# Refining a nanobody against a VapC family toxin

The target is a VapC family toxin of a type II toxin-antitoxin system, from an Acidobacteriota bacterium: MSKPTSVLDSSAILAVLNAENGATNVEPLLSRSIVSSVNVAEVLTKLVERNISLKNALENFLKLGLKIVEFDVNQAAKVAELRPVTKHLGLSLGDRSCLSLAISENITAVTADKIWSSLNLCKVKVIR

The starting binder is a 125-residue nanobody: QVQLVESGGGSVQAGGSLRLSCAASGYTSSIRVMGWFRQAPGKEREGVAALYTSSGKTYYADSVKGRFTVSLDNAKNTVYLQMNSLKPEDTALYYCAAGVLGLRRRFDAEWYNYWGQGTQVTVSA

Computed backbone of the complex, before any changes:
């Protein structure tokens, strides 16, 4: 319904879930933010690695109220296209999934990773 | 897979003190925040105190700040709520709760994964 204003990277979401430095910059964005299902997988994986049951991890994640965008083949192609221009920064598949979605929607990518600020691909908000 | 058992409730006159205990068992290493909530008859459940297990930081509702102290004994996996200068409006069923995520929504009951059965505190004038 409302146009989203932001795409959240895994690090921004984890900052909220763990009350890390920068969480207060992300929390007001949650109701108007989207996230790629690739980044959802990353977040849930990190929670499980910390001995949180998948049931609890998923239940708590869904309470954030983010709109989850399913990762499809069109997005996969865009993610691959980003590799040459992001290679020097070492951005992961998940990072490029977040960025490709932000570019496609013409909205801000939100991250805790300062290295994203050197990109000229889309608007980037670094939360800490 | 985490069980919480409260104890220490009872009746006390205004100005008195009580200490509540909440013993945690099971997979307690997953707990990131411990909270105390209370519910008075006819009112919504409200958060009163919270303790983050990693940092040790504590937070209090304005209505209890300066009178209540939350603490954790890691060796016993027990969290305490020391309640001083009690008032009749503190009368409520008190619940211990544990959350597996340490987010800043510490007084939002829906973010807690495990709950005790509650212990009654009654403060008479």
């Amino acid at each position: 319904m409302s146009k989203p204003t932001s795409v959240l990277d895994s690090s921004a979401i984890l900052a909220v879930l763990n009350a890390e430095n920068g969480a207060t910059n992300v929390e007001p964005l949650l109701s108007r933010s989207i996230v790629s299902s690739v980044n959802v997988a990353e977040v849930l994986t990190k929670l499980v690695e910390r001995n949180i049951s998948l049931k609890n991890a998923l239940e708590n994640f869904l309470k954030l109220g983010l709109k989850i965008v399913e990762f499809d083949v069109n997005q996969a192609a865009k993610v691959a296209e980003l590799r040459p221009v992001t290679k020097h920064l070492g951005l992961s598949l998940g990072d490029r999934s977040c960025l490709s979605l932000a570019i496609s929607e013409n909205i801000t990518a939100v991250t805790a990773d300062k290295i994203w600020s050197s990109l000229n691909l889309c608007k980037v908000k670094v939360i800490r | 897979q985490v069980q919480l058992v409260e104890s220490g409730g009872g009746s006390v006159q205004a100005g008195g003190s009580l200490r509540l205990s909440c013993a945690a068992s099971g997979y307690t290493s997953s707990i990131r925040v411990m909270g105390w909530f209370r519910q008075a008859p006819g009112k919504e459940r409200e958060g009163v105190a919270a303790l983050y297990t990693s940092s040790g930081k504590t937070y209090y509702a304005d209505s209890v700040k300066g009178r209540f102290t939350v603490s954790l004994d890691n060796a016993k996996n027990t969290v305490y709520l020391q309640m001083n200068s009690l008032k009749p409006e503190d009368t409520a069923l008190y619940y211990c709760a544990a959350g597996v995520l340490g987010l800043r929504r510490r007084f939002d009951a829906e973010w807690y994964n495990y709950w005790g059965q509650g212990t009654q505190v009654t403060v008479s004038a």

The site is mostly helical. It combines hydrophobic target residues, including Leu17, Leu47, Ile52 and Leu64, with polar ones such as Asn56 and Asn60. The nanobody covers it mainly with CDR3, while CDR1 lies near target Arg50 and the loop that follows.

All structures and binding effects described here are computed predictions, not experimental measurements. Numbering runs sequentially along each chain, without an antibody scheme, and residues belong to the binder unless marked as the target's. Each trial modifies the template, meaning the best design so far.

## CDR3 at target Leu64 and Leu17

In trial 1, the Trp111→Ser variant is predicted to perform far worse than the template. The tryptophan rests against target Asn60, Lys63 and Leu64, whereas the serine variant cannot be placed reliably on the target. A small hydroxyl side chain probably cannot replace the broad indole surface.

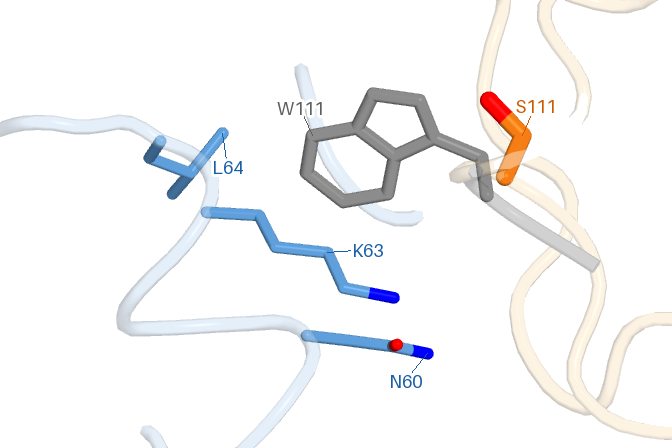
Trp111→Ser is overlaid on the earlier pose beside target Asn60, Lys63 and Leu64, with the old side chain gray, the new one orange and target residues blue. Only one of the repeated predictions is pictured each time, with dashes for its possible hydrogen bonds; the description keeps to bonds found in a majority of the models.

In trial 2, Gly102→Phe makes the nanobody bind worse in the prediction. The glycine forms a backbone-to-backbone hydrogen bond with target Leu17, but with phenylalanine no dependable complex emerges. Where the main chains approach so closely, an aromatic ring may be too bulky.

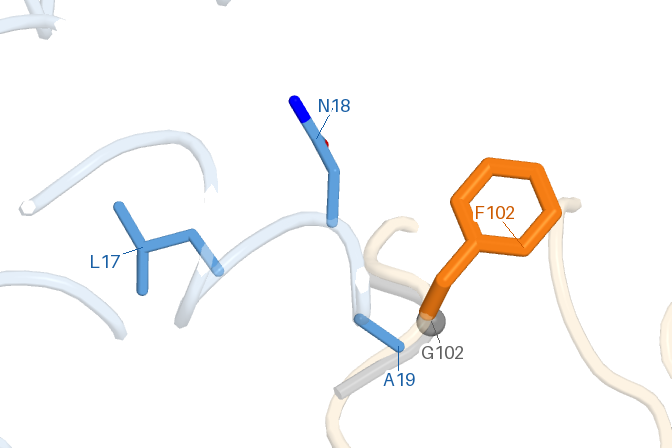
Gly102→Phe is shown with target Leu17, Asn18 and Ala19.

Trial 3, Leu101→Met + Gly102→Ile + Leu103→Thr, seems to hurt predicted binding badly. In the template, Leu101 lies against target Leu47 and Asn60, the backbones of Gly102 and Leu103 hydrogen-bond to target Leu17, and Leu103 also packs against it. The variant's placement is uncertain. Crowding at 102 or lost hydrophobic surface at 103 could contribute, but the effects cannot be separated.

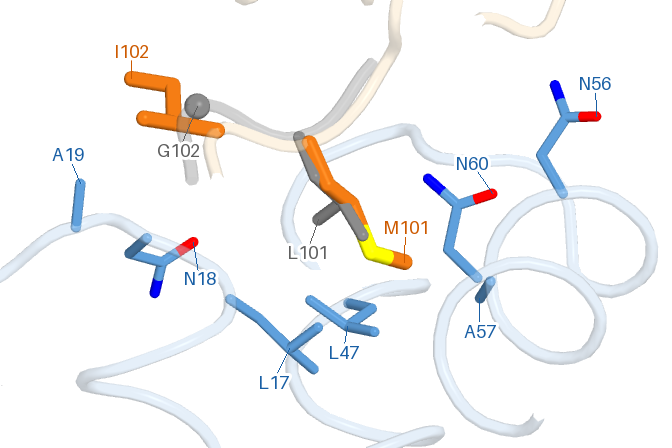
Leu101→Met + Gly102→Ile appear among target Leu17, Asn18, Ala19, Leu47, Asn56, Ala57 and Asn60.

For trial 4, Gly102→Glu, the upshot is poorer predicted binding. The model yields no trustworthy pose, so the fate of the backbone bond to target Leu17 is unknown. A long, charged side chain may be hard to accommodate this close to the target's main chain.

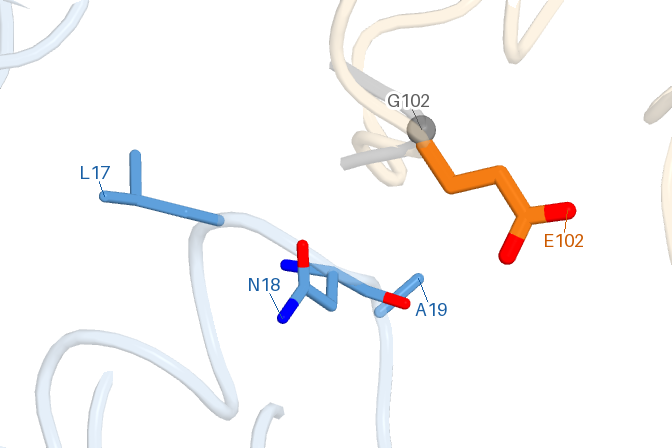
Gly102→Glu is drawn beside target Leu17, Asn18 and Ala19.

In trial 5, the Gly102→Pro variant performs better than the template in the calculation and replaces it. Proline, which has no amide hydrogen, gives up the backbone bond to target Leu17 and leans on target Asn18. Leu103 loses its backbone bond too. The compact ring may repay these losses through packing and by stiffening the loop.

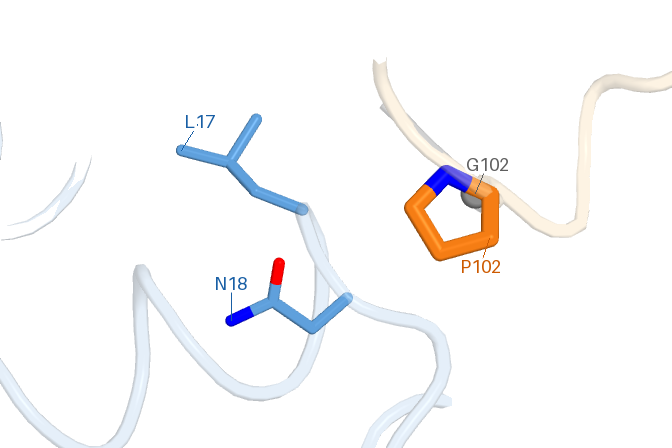
Gly102→Pro is shown next to target Leu17 and Asn18.

In trial 6, Pro102→Gly + Leu103→Ile + Arg106→Tyr makes for a weaker predicted binder. Positions 102 and 103 regain their backbone bonds to target Leu17, Ile103 adds contact with target Val16, and Trp111 reaches target Leu17. However, position 102 leaves target Asn18, Arg104 leaves target Thr24, and Asn113 loses its hydrogen bond to target Asn60. Neither residue at 106 engages the target consistently. Restoring the backbone bonds is apparently not enough, and Pro102 stays.

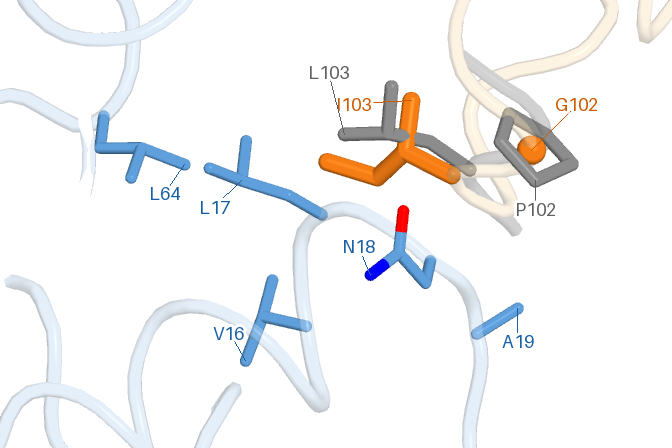
Pro102→Gly + Leu103→Ile are shown with target Val16, Leu17, Asn18, Ala19 and Leu64.

## CDR1 and the surface around target Ile52

Trial 7, Arg32→Asn, appears to do severe harm to modelled binding. Arg32 only grazes target Arg50, so removing a positive charge might look harmless, yet the asparagine variant finds no convincing pose. The contacts do not explain this result.

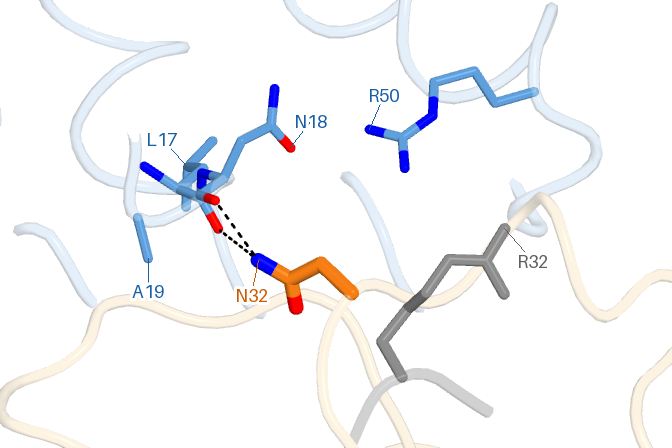
Arg32→Asn is shown with target Leu17, Asn18, Ala19 and Arg50.

The verdict on trial 8, Arg32→Phe, is poorer predicted binding. The ring makes no lasting contact with the target, while Tyr27 comes away from target Asn51 and Arg104 from target Thr24. Since both a polar and an aromatic replacement lose ground, arginine may help position the binding loops.

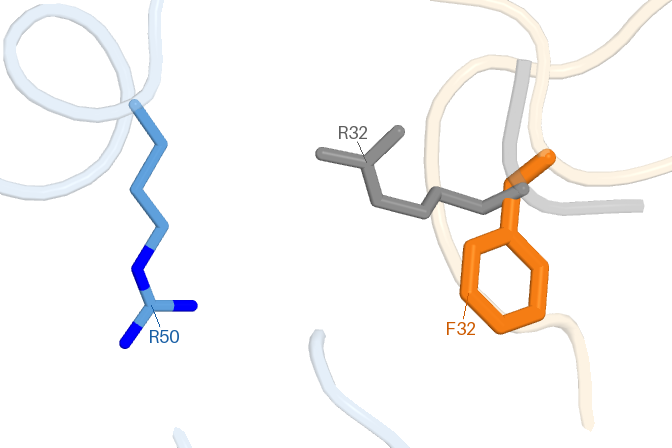
Arg32→Phe is drawn near target Arg50.

In trial 9, the Ser30→Thr + Leu101→Arg + Asn113→Gln variant is computed to fare far worse than the template. Beforehand, Ser30 brushes target Asn51, Leu101 nestles against target Leu17, Ile52 and Asn60, and Asn113 touches target Asn56 and hydrogen-bonds to target Asn60. Afterwards there is no reliable complex to inspect. Putting a charge into the largely hydrophobic surroundings of 101 is a plausible cause, though it is not tested alone.

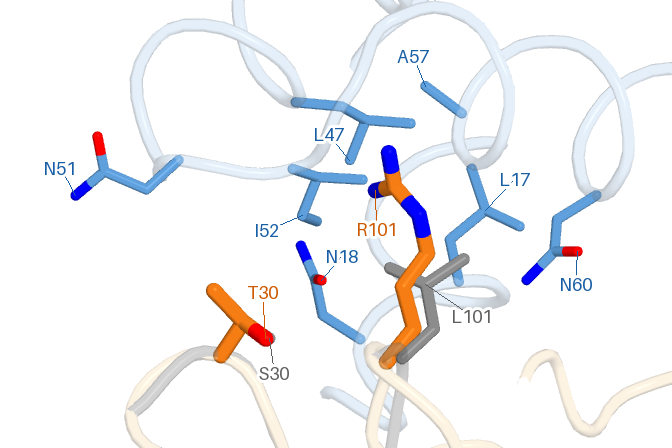
Ser30→Thr + Leu101→Arg are overlaid on the earlier pose with target Leu17, Asn18, Leu47, Asn51, Ile52, Ala57 and Asn60.

In trial 10, Ser30→Glu makes the nanobody bind far better in the prediction. Where serine merely skims target Asn51, glutamate hydrogen-bonds to the backbone of target Ser53 and the side chains of target Ser53 and Asn56. Its longer reach presumably brings the carboxylate up to these donors. Nearby, Tyr27 trades packing against target Asn51 for a hydrogen bond to that residue's backbone, and Val100 settles against target Asn56. Glu30 joins Pro102 in the template.

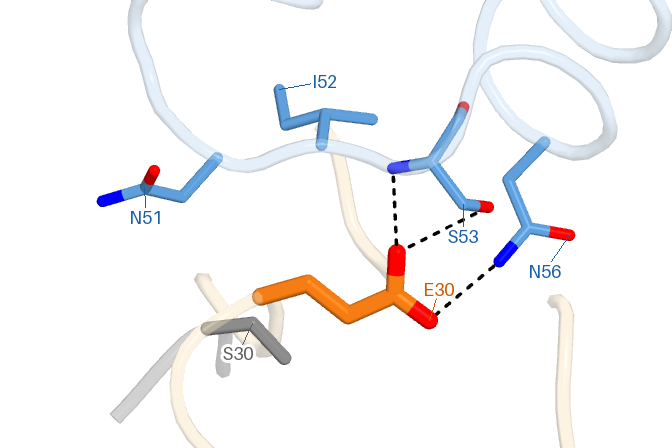
Ser30→Glu is shown with target Asn51, Ile52, Ser53 and Asn56.

## The middle of CDR3 near target Val16 and Glu27

Trial 11, Leu103→Met + Arg105→Leu + Asn113→Gly, looks very damaging to predicted binding. Methionine keeps contact with target Leu17 and adds target Val16. The salt bridge from Arg105 to target Glu27 disappears, although Arg104 takes it over. Neither Leu105 nor Gly113 holds a stable contact, and Trp111 slips off target Leu64. Losing the hold of Asn113 on target Asn56 and Asn60 may be costly, but no single change can be blamed.

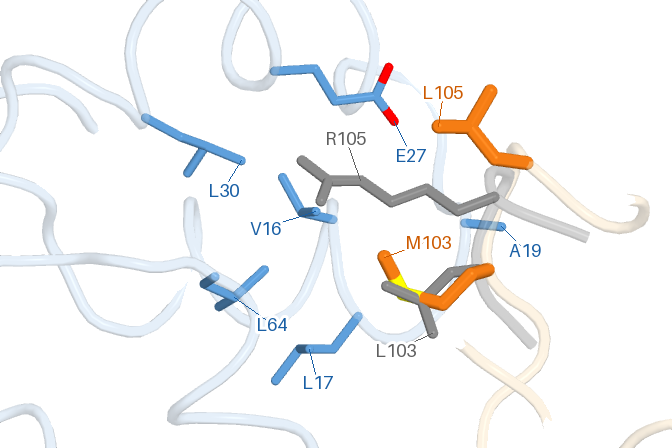
Leu103→Met + Arg105→Leu appear with target Val16, Leu17, Ala19, Glu27, Leu30 and Leu64.

For trial 12, Leu101→Phe + Leu103→Arg + Arg104→Gly, the result is much poorer computed binding. Phe101 retains the leucine's contacts and adds target Ile52 and Ala57. Arg103 spreads from target Leu17 onto target Val16 and Leu64 and pairs with target Glu27, while Arg105 loses that salt bridge. Gly104 gives up the packing against target Ala19 and Thr24. The added contacts may conceal crowding or the cost of partly burying a charge, and glycine may loosen the loop.

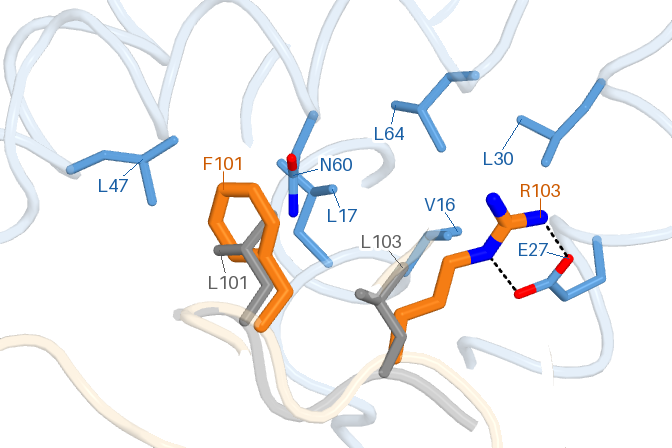
Leu101→Phe + Leu103→Arg are drawn among target Val16, Leu17, Glu27, Leu30, Leu47, Asn60 and Leu64.

In trial 13, the Gly99→Met + Pro102→Ala + Leu103→Ile variant is predicted to outperform the template, and all three changes carry forward. Ala102 keeps the packing against target Asn18 while restoring the backbone bond to target Leu17. Ile103 also bonds to that backbone and covers target Val16 as well as Leu17. Met99 makes a glancing contact with target Asn60, which glycine lacked.

Elsewhere, Tyr27 packs against target Asn51, Arg32 meets target Ile52, and the Trp111 backbone bonds to target Asn60, though Arg104 leaves target Thr24. Alanine may combine glycine's hydrogen bonding with proline's packing, but the gain belongs to the set. Ile103 also appears in the unfavorable trial 6, so it does not guarantee improvement.

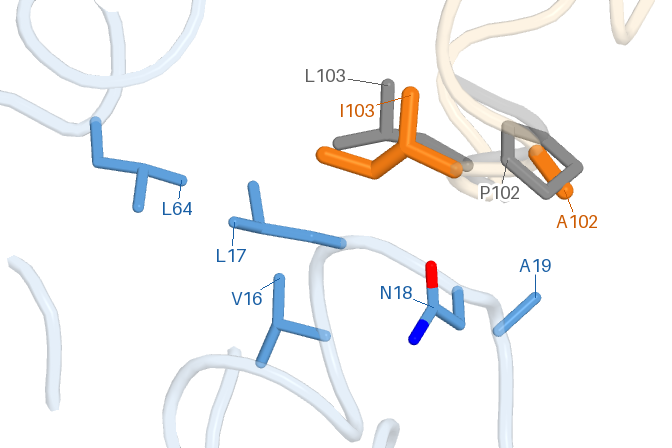
Pro102→Ala + Leu103→Ile are shown with target Val16, Leu17, Asn18, Ala19 and Leu64.

## CDR3 beside target Lys63

In trial 14, Glu110→Ser leaves the nanobody's predicted binding about the same, and the template keeps glutamate. Either residue hydrogen-bonds to target Lys63 through its own backbone, which probably explains the tolerance. Arg104 loses contact with target Ala19 at no evident cost.

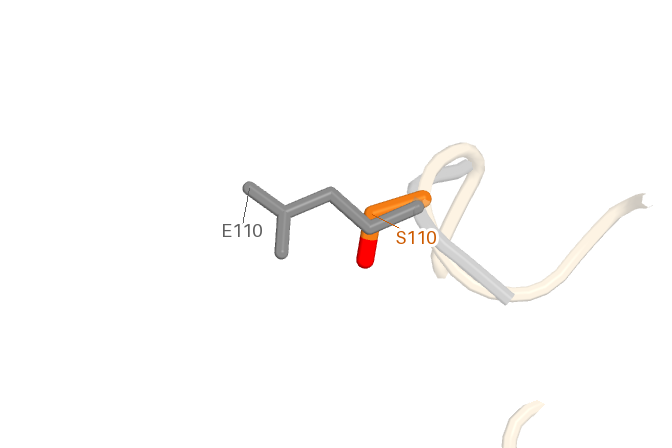
Glu110→Ser is shown with no target residue near enough to be drawn.

Trial 15, Trp111→Thr, seems to weaken modelled binding sharply. The template's tryptophan lies across target Asn60, Lys63 and Leu64 and bonds to target Asn60 through its backbone, whereas the threonine variant has no well-defined binding mode. As with serine, a small polar residue probably leaves too much of this patch uncovered.

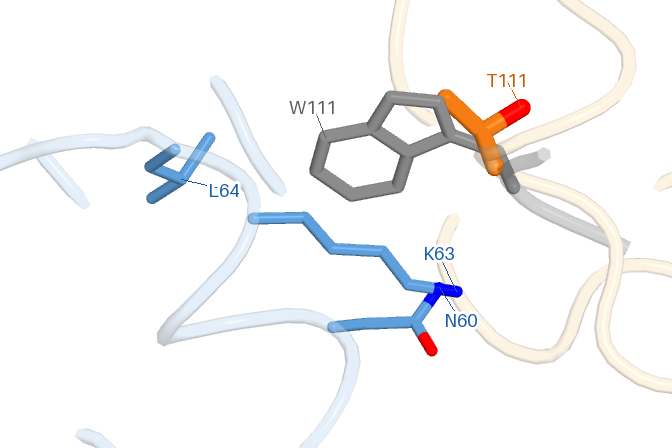
Trp111→Thr is drawn beside target Asn60, Lys63 and Leu64.

## The whole interface

The best design comes from trial 13 and is predicted to bind far better than the start, with a confidently modelled interface. Its net changes are Ser30→Glu + Gly99→Met + Gly102→Ala + Leu103→Ile.

Its sequence is: QVQLVESGGGSVQAGGSLRLSCAASGYTSEIRVMGWFRQAPGKEREGVAALYTSSGKTYYADSVKGRFTVSLDNAKNTVYLQMNSLKPEDTALYYCAAMVLAIRRRFDAEWYNYWGQGTQVTVSA

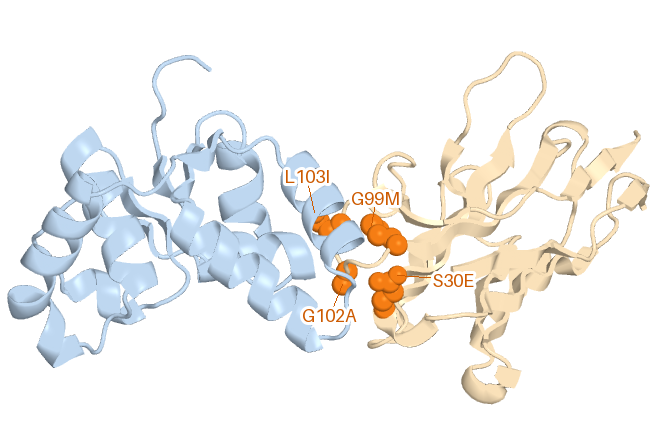
The final complex shows the target in pale blue and the binder in pale orange, with side chains that differ from the start as orange spheres.

The predictions favor a hydrophobic CDR3 flanked by well-placed polar contacts. The clearest evidence, from single changes, supports the large aromatic Trp111 over target Asn60, Lys63 and Leu64, the Glu30 carboxylate at target Ser53 and Asn56, and arginine at 32. Position 102 does best with something compact that touches target Asn18, either proline or, alongside Met99 and Ile103, alanine. Position 110 accepts serine as readily as glutamate.

Less certainly, because they were changed only in combination, the predictions favor aliphatic residues at 101 and 103 around target Leu17, arginines at 104 and 105 near target Ala19 and Glu27, and Asn113 at target Asn56 and Asn60. They argue against small polar residues at 111, bulky or acidic ones at 102, and asparagine or phenylalanine at 32. Combinations that put arginine at 101 or 103 also fare badly in the models, even when new contacts appear.